# Substitutions in a minibinder against an HPt domain protein

An arginine stood out on the target's mostly helical binding site, its long, positively charged side chain bordering a patch of phenylalanines and leucines. The target was an HPt domain-containing protein from Desulfotalea psychrophila, and the binder was a 64-residue minibinder. Every structure and effect described here was computed, not measured.

Target sequence: MWWIGDIYYILKGDTMCEEVSRTCIKKHLLEQFGLEEAQIDALIPRFCTAMIQNQQELDTAIASAVMADIARAAHKIKGALLNLGLQGAGDCALTIEQAAKQESVSFDFSGVSGKLAEILRPLQQ

Starting binder: NPPRHSFFERLVKKTVKKYAKNASEKKIQKIKEIIYKILIRFGDFLNDRQLEELASDLVEELLR

Co-folded model of the target and the binder:
């Protein structure tokens, strides 16, 4: 369960584990790619813009109320967030994906997506 | 979209051909490998326009 511990933290309701910043993304990418700092700096704005668009796609899917579309959009932004080293934000997206796959009619998709938007706000510049 | 890996390979070739015309073959191959690795990891989260912009920026940075 520890390797699924991300789910555990999400389910505890205080799953907003860490502040999200371009500095955190940069540190993660430098560790992953063996690129120079300037090369990573060129990528950061592109990744942040794409992730904000993925968040907008998730909100559009939630408004459609089509569970398959919600799961697909949540899966996409989850992958982006985890690949950028944003574990807490990625875990939040995972809860949305899982609830949509389970077709949970009681899950507050708009509320949890709103919390994800709050977490991601520092990436908007 | 076509299978994502085939698309990424075509984008890398197109972008390097456009922006790295005067680089050595060894440098071109290294740049291709780096960009492809990034596209494999992140490309599913970007649309075609975003992918083209990312690849172009990365080629320019790697040529400096």
């Amino acid at each position: 369960m520890w390797w699924i511990g991300d789910i555990y933290y999400i389910l505890k309701g205080d799953t907003m584990c860490e502040e999200v910043s371009r500095t955190c993304i940069k540190k993660h990418l430098l560790e992953q790619f063996g690129l120079e700092e300037a090369q990573i700096d060129a990528l950061i704005p592109r990744f942040c813009t794409a992730m904000i668009q993925n968040q907008q796609e998730l909100d559009t899917a939630i408004a459609s109320a089509v569970m398959a579309d919600i799961a697909r959009a949540a899966h996409k932004i989850k992958g982006a967030l985890l690949n950028l080293g944003l574990q807490g934000a990625g875990d939040c997206a995972l809860t949305i994906e899982q609830a949509a796959k389970q077709e949970s009619v009681s899950f507050d998709f708009s509320g949890v997506s709103g919390k994800l938007a709050e977490i991601l706000r520092p990436l908007q510049q | 979209n076509p299978p994502r890996h085939s698309f990424f390979e075509r984008l890398v070739k197109k972008t390097v051909k456009k922006y790295a015309k005067n680089a050595s073959e060894k440098k071109i191959q290294k740049i291709k490998e780096i960009i492809y690795k990034i596209l494999i990891r992140f490309g599913d989260f970007l649309n075609d326009r975003q992918l083209e912009e990312l690849a172009s920026d990365l080629v320019e940075e790697l040529l400096r």

The binder met the target with its second helix, its third helix and the loop between them. Each round placed substitutions on the current lead, meaning the best design up to that point, and was judged against it.

## Round 1: F45M+E53V+L54M

F45M+E53V+L54M on the target: probable impairment, and a large one. In the binder's loop, F45 had rested against target K76, G79, A80 and N83, with a backbone hydrogen bond to target N54. Methionine reached only target F47 and A80 and lost that bond. On helix 3, V53 gave up the salt bridge to target R46, while M54 kept leucine's partners. Either loss could have contributed, and the starting design remained the current lead.

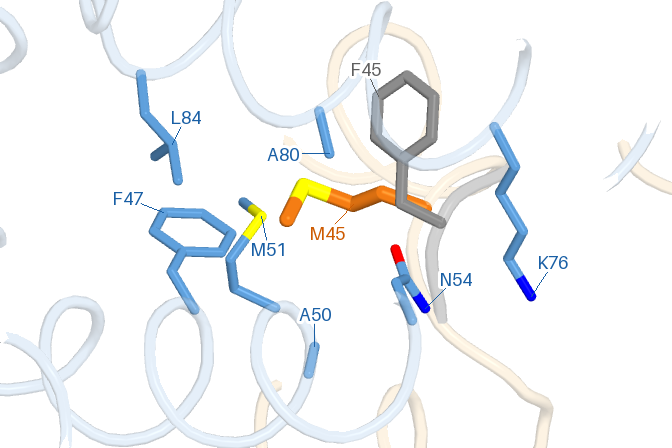
F45M, with the old side chain in gray, the new one in orange and target residues including F47, N54, K76 and A80 in blue. Here and below, any dashes link polar atoms that lie close in one sampled model; the discussion ignores those that don't recur across predictions.

## Round 2: F42T+F45Q+N47S

What F42T+F45Q+N47S did, basically, was reduce predicted binding sharply. The binder could no longer be placed reliably on the target. On helix 2, F42 had sat among target L29, F33, F47, N83 and L84, whereas loop residue N47 had only grazed target Q53. Exchanging two aromatic rings for polar side chains probably removed much of the hydrophobic contact. The set was dropped.

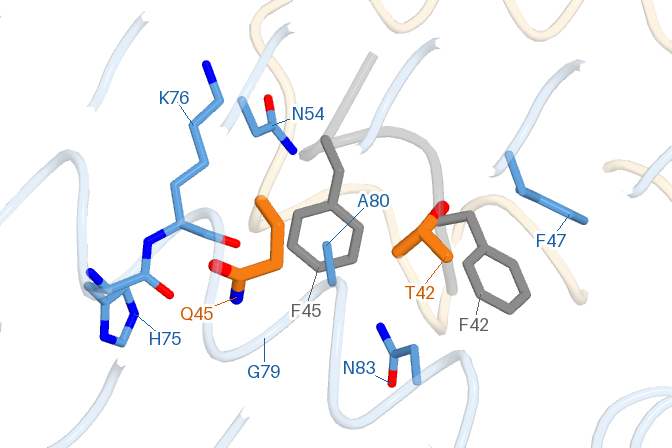
F45Q and F42T, shown with target F47, N54, K76, A80 and N83.

## Round 3: F42Y+L54N+E61D

Relative to the current lead, F42Y+L54N+E61D greatly weakened the modelled association and was discarded. No dependable arrangement of the complex emerged. The set added a hydroxyl to the binder's ring at 42, shortened the acid beside target Q39, and put an amide where binder L54 had covered target L43, R46 and F47. Their separate effects could not be told apart here.

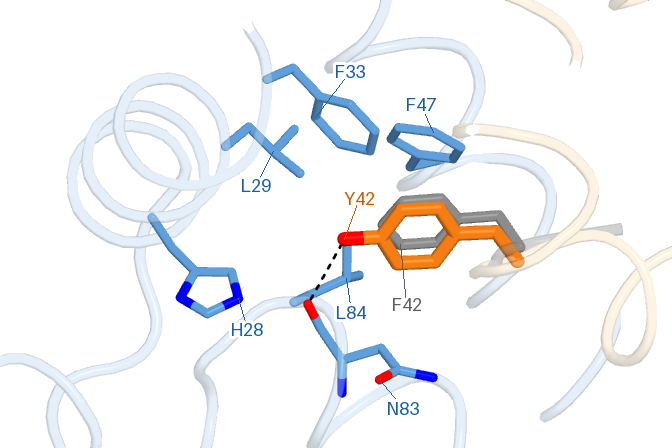
F42Y among target L29, F33, F47, N83 and L84.

## Round 4: L54Q

Applied to this binder, L54Q was predicted to be severely detrimental to binding. This single helix 3 substitution left the binding mode uncertain and was not kept. Leucine had lain against target L43, R46 and F47. That largely nonpolar surface probably offered a glutamine amide too little in return for the water it would have to shed.

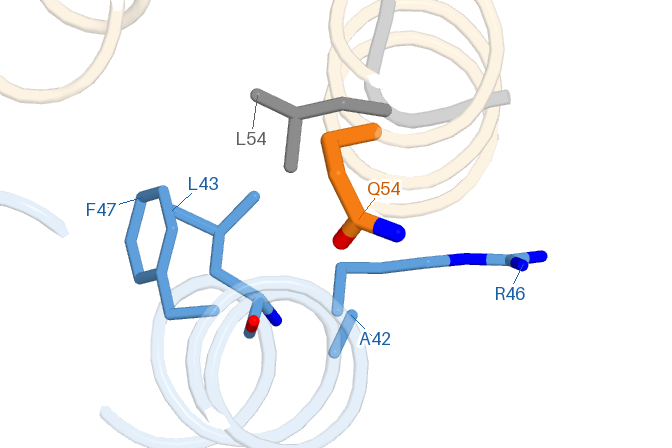
L54Q, with the variant overlaid on the earlier design's pose, beside target A42, L43, R46 and F47.

## Round 5: F45Y

F45Y on the target: probable improvement. Tyrosine kept the loop's backbone hydrogen bond to target N54 and its packing against target K76, G79 and A80, though not N83. The binder shifted, gaining a backbone hydrogen bond from R41 to target N83 and a hydrogen bond from Q50 to target N54, while binder R41, F42 and L46 each lost some packing. The hydroxyl had no evident hydrogen-bond partner, so the benefit may have come from the repositioning. F45Y was carried forward.

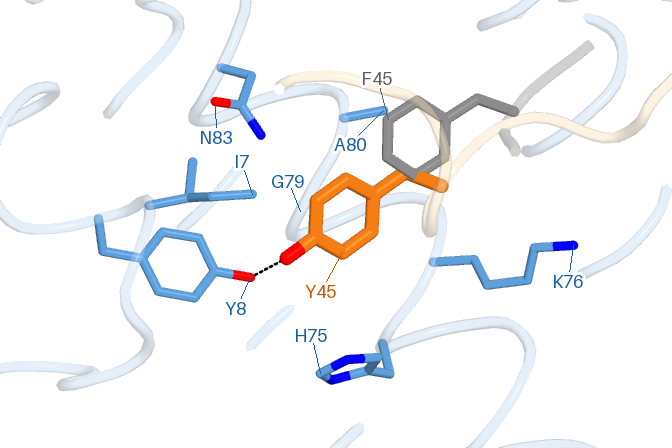
F45Y near target H75, K76, G79, A80 and N83.

## Round 6: I34V+F42A+E53T

In essence, I34V+F42A+E53T cut expected binding drastically, and the set was rejected. No trustworthy placement remained. Alanine removed the binder's ring from among target F33, F47, N83 and L84, valine trimmed the side chain next to target L35, and threonine removed a charge facing target R46. The missing ring seemed the likeliest cause, although it was not tested alone.

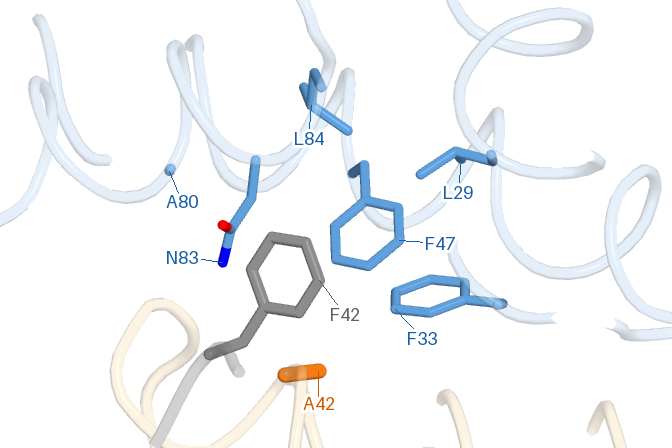
F42A with target L29, F33, F47 and L84.

## Round 7: I38V

Compared with the current lead, I38V did not appreciably alter the predicted association. Valine on helix 2 touched target F33 as isoleucine had, and binder R41 regained its packing against target N83. The slightly smaller branched side chain apparently sufficed, but the current lead kept isoleucine.

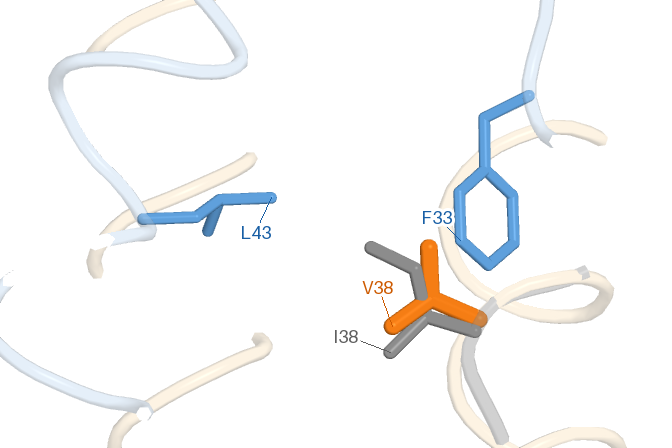
I38V beside target F33 and L43.

## Round 8: N47S

N47S was predicted to be neutral for binding the target. The binder's loop asparagine had only brushed target E57, and serine made no consistent contact, so there was probably little to lose in this arrangement. Asparagine stayed.

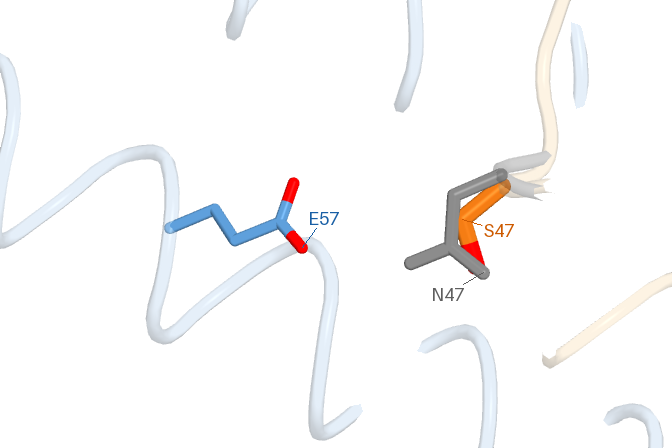
N47S and target E57.

## Round 9: L54V+E61V+L62E

L54V+E61V+L62E on the target: probable wash. Along helix 3, V54 touched target L43 in place of R46 and F47, and V61 kept target A38 and Q39 but lost A42. Binder E62 hydrogen-bonded to target Q39 while sitting near the like charge of target E36. Binder K30 gained a salt bridge to that same glutamate, and R41 lost its hydrogen bond to target Q32. Gains and losses may have cancelled, and none of the substitutions was adopted.

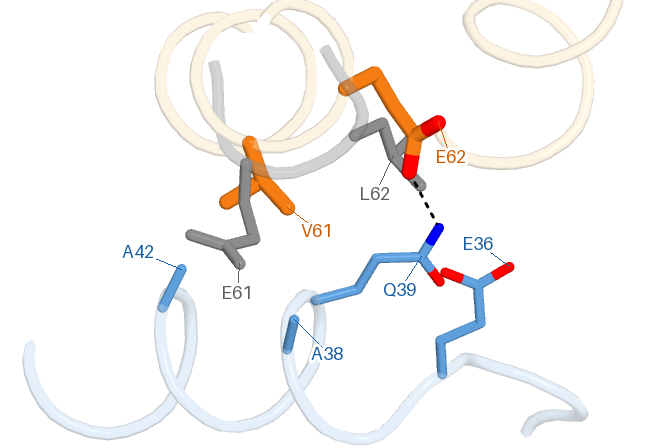
E61V and L62E with target E36, A38, Q39 and A42.

## Round 10: D44E

D44E basically left computed binding as it was. The loop aspartate had skimmed target K76, and the longer glutamate skimmed both W3 and K76 of the target. Keeping the same charge at the rim of the interface seemed to change little, and D44 was retained.

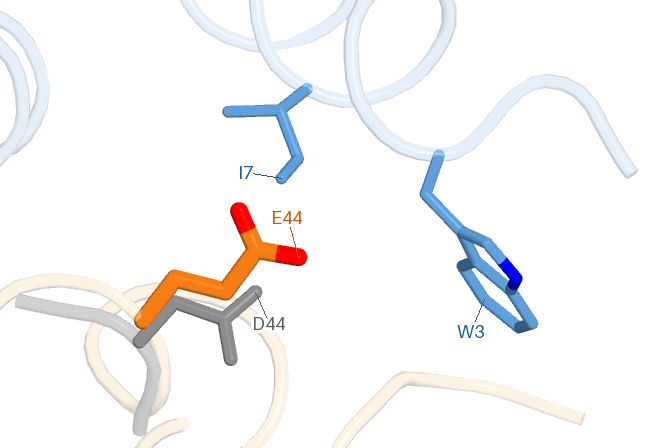
D44E near target W3 and I7.

## Round 11: I34W+R41Q+F42Y

Against the current lead, I34W+R41Q+F42Y weakened the predicted association by a wide margin. The binder shifted, with W34 spreading over target F33, G34 and L35, and Y42 hydrogen-bonding to the backbone of target N83. Binder Q41 also bonded to target N83, but lacked arginine's hydrogen bond to target Q32 and its packing on target F33. The shorter reach at 41 or the bulk at 34 may have outweighed the added contacts. Helix 2 was left unchanged.

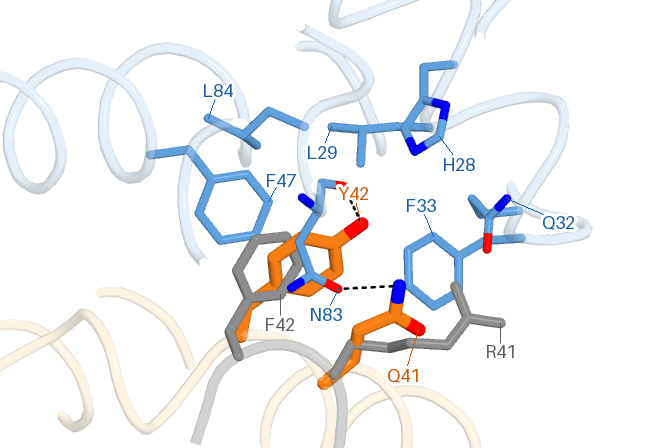
F42Y and R41Q among target Q32, F33, F47, N83 and L84.

## Round 12: Y45W+L54A+L58I

On this binder, Y45W+L54A+L58I was predicted to be highly detrimental, and it went no further. The binder moved, and W45 lay against target F47, A50, M51, A80 and L84, giving up target K76 and G79 and the backbone bond to target N54. Binder A54 scarcely reached target L43, while I58 kept leucine's contact there. An oversized ring in the loop and an undersized side chain on helix 3 were both plausible causes.

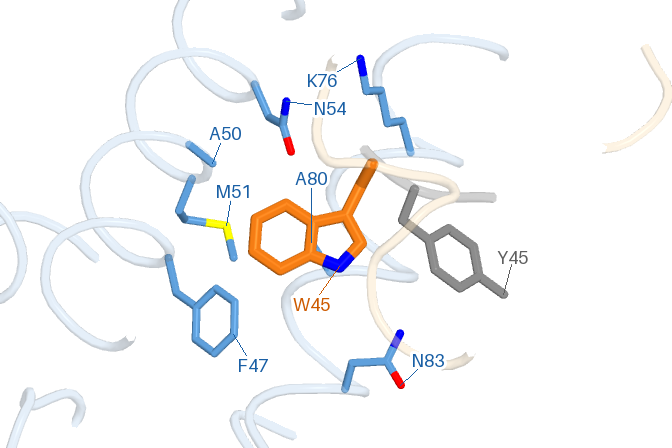
Y45W with target F47, A50, M51, N54, K76 and A80.

## Round 13: F42W+D57Q+L58Y

F42W+D57Q+L58Y on the target: probable impairment. Binder W42 hydrogen-bonded to target Q32 and reached A80 but lost F33. On helix 3, Q57 forfeited the salt bridge to target R46, and Y58 met target L35 instead of L43. Binder I34 and I38 also lost their packing, which suggested that the larger rings had disturbed the fit of helix 2. The current lead stood.

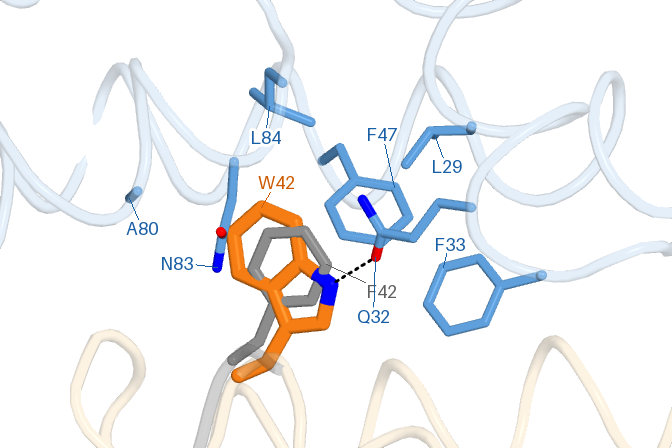
F42W among target Q32, F33, F47, A80, N83 and L84.

## Round 14: E53A

What E53A did, essentially, was leave predicted binding unchanged. Alanine lost the salt bridge to target R46 but still touched that residue. Binder D57 kept its own salt bridge and gained packing on the arginine, and binder L54 picked up target L43. These neighbours may have compensated for the missing charge. The substitution was not carried forward.

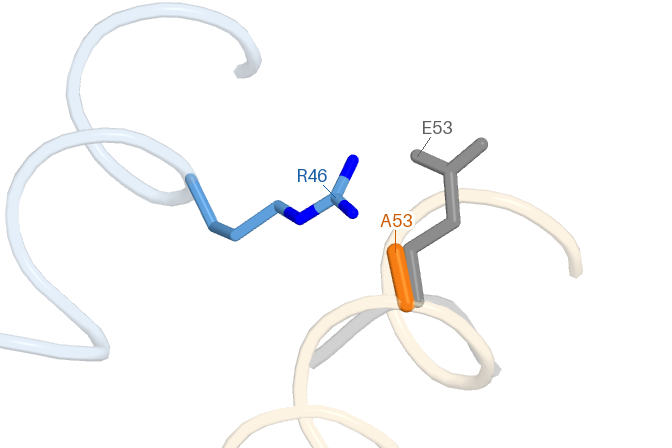
E53A beside target R46.

## Round 15: F42Y

Relative to the current lead, F42Y alone made no real difference to the modelled association and was not adopted. Tyrosine kept phenylalanine's partners, added target L29 and hydrogen-bonded to the backbone of target N83. As the binder shifted, however, R41 lost its backbone bond to target N83 and Q50 its bond to target N54, perhaps an even trade. This tolerance suggested that the setbacks in rounds 3 and 11 involved the accompanying substitutions.

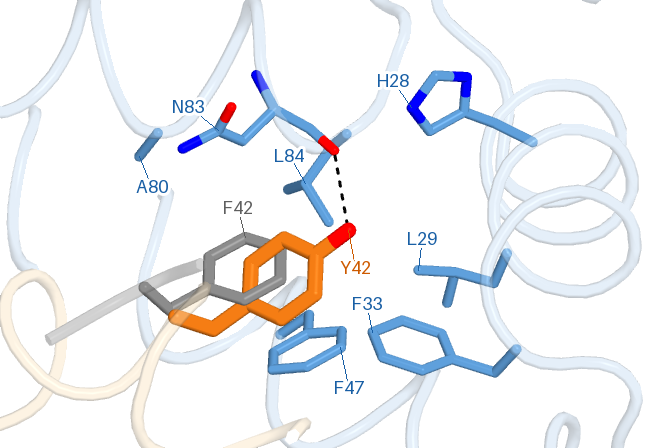
F42Y with target L29, F33, F47, A80, N83 and L84.

## Round 16: K37L+D44P+Y45A

K37L+D44P+Y45A was predicted to be strongly detrimental to binding and was set aside. Binder A45 preserved the backbone bond to target N54 and the contact with A80, but no longer covered target K76 and G79. Binder L37 still touched target F33, although I38 and R41 lost their hold on it, and P44 remained marginal. The backbone bond seemed insufficient without the ring, though proline could also have strained the loop.

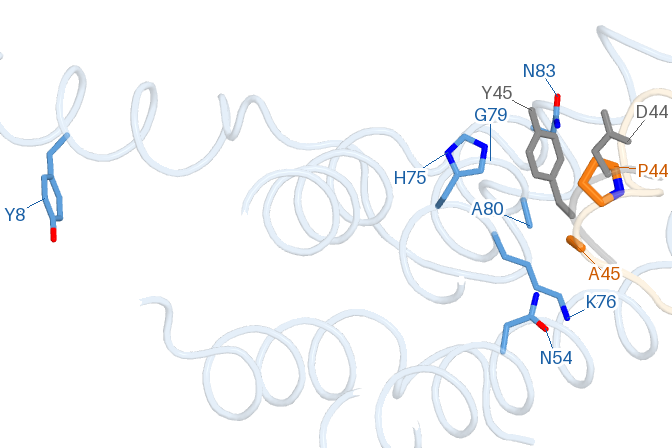
Y45A and D44P near target N54, K76, G79 and A80.

## Round 17: Q50S+L54I+S56A

Q50S+L54I+S56A on the target: probable improvement. On helix 3, S50 kept only the hydrogen bond to target Q53, I54 covered target R46 and F47 as leucine had, and position 56 made no lasting contact before or after. Elsewhere, binder F42 gained target L29, L46 gained target F47, and N47 hydrogen-bonded to target E57, while binder E61 and L62 lost some packing. The loop may have settled more snugly, but no single substitution could be credited. All three were carried forward.

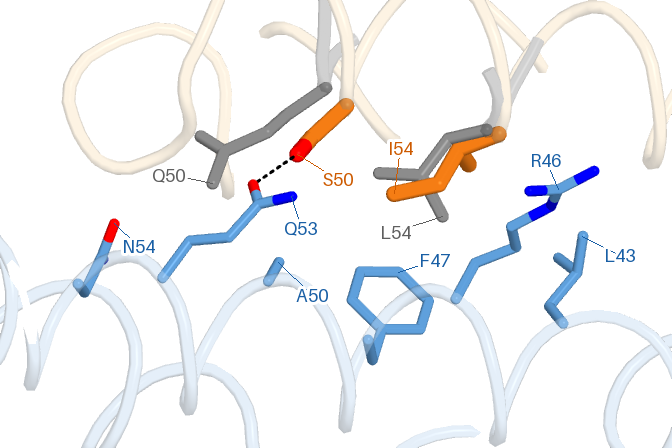
L54I and Q50S with target L43, R46, F47, A50, Q53 and N54.

## Round 18: K14E+I38V+E53A

Put simply, K14E+I38V+E53A reduced expected binding, and it was not kept. Binder V38 still touched target F33, A53 lost the salt bridge to target R46, and position 14 on helix 1 had no stable target contact in either form. I38V and E53A had each been neutral on the previous lead, so the contacts did not settle the cause. The charge reversal or an accumulation of small losses might have been responsible.

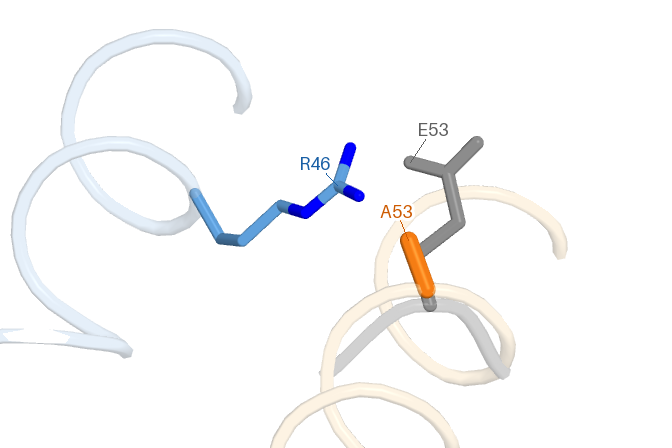
E53A next to target R46.

## The final design: F45Y+Q50S+L54I+S56A

The best design overall came from round 17. It was predicted to bind far better than the starting design, and its interface was modelled with confidence.

Final binder: NPPRHSFFERLVKKTVKKYAKNASEKKIQKIKEIIYKILIRFGDYLNDRSLEEIAADLVEELLR

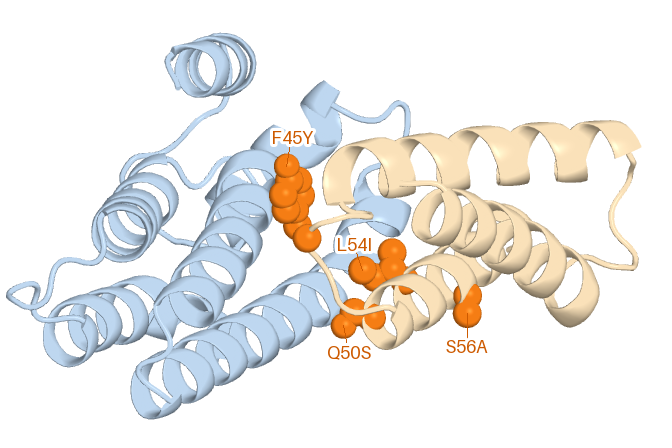
The whole final complex, with the target in pale blue, the binder in pale orange and the side chains changed from the start as orange spheres.

## What the target wanted from a binder

The predictions favored an interface built on binder positions 42, 45 and 54. Position 42 suited phenylalanine or tyrosine, set among target L29, F33, F47 and L84. Position 45 did best with tyrosine lying over target K76, G79 and A80, its backbone bonded to target N54. Position 54 called for a branched hydrophobic side chain near target R46 and F47: leucine served, isoleucine appeared in the best design, and valine was tolerated in combination.

Around this core, the favored binder had R41 bonding to target Q32 and N83, aliphatic side chains at 34, 38 and 58, and hydrogen bonds from N47 and S50 to target E57 and Q53. Binder E53 and D57 paired with target R46, although the charge at 53 was dispensable when removed alone. Conservative substitutions at binder 38, 44 and 47 made little predicted difference on their own.

The clearest thing to avoid was a polar amide at binder 54. The predictions also disfavored every design with a nonaromatic residue or tryptophan at binder 42 or 45, and those that replaced R41 or D57, although those substitutions were only ever tested alongside others.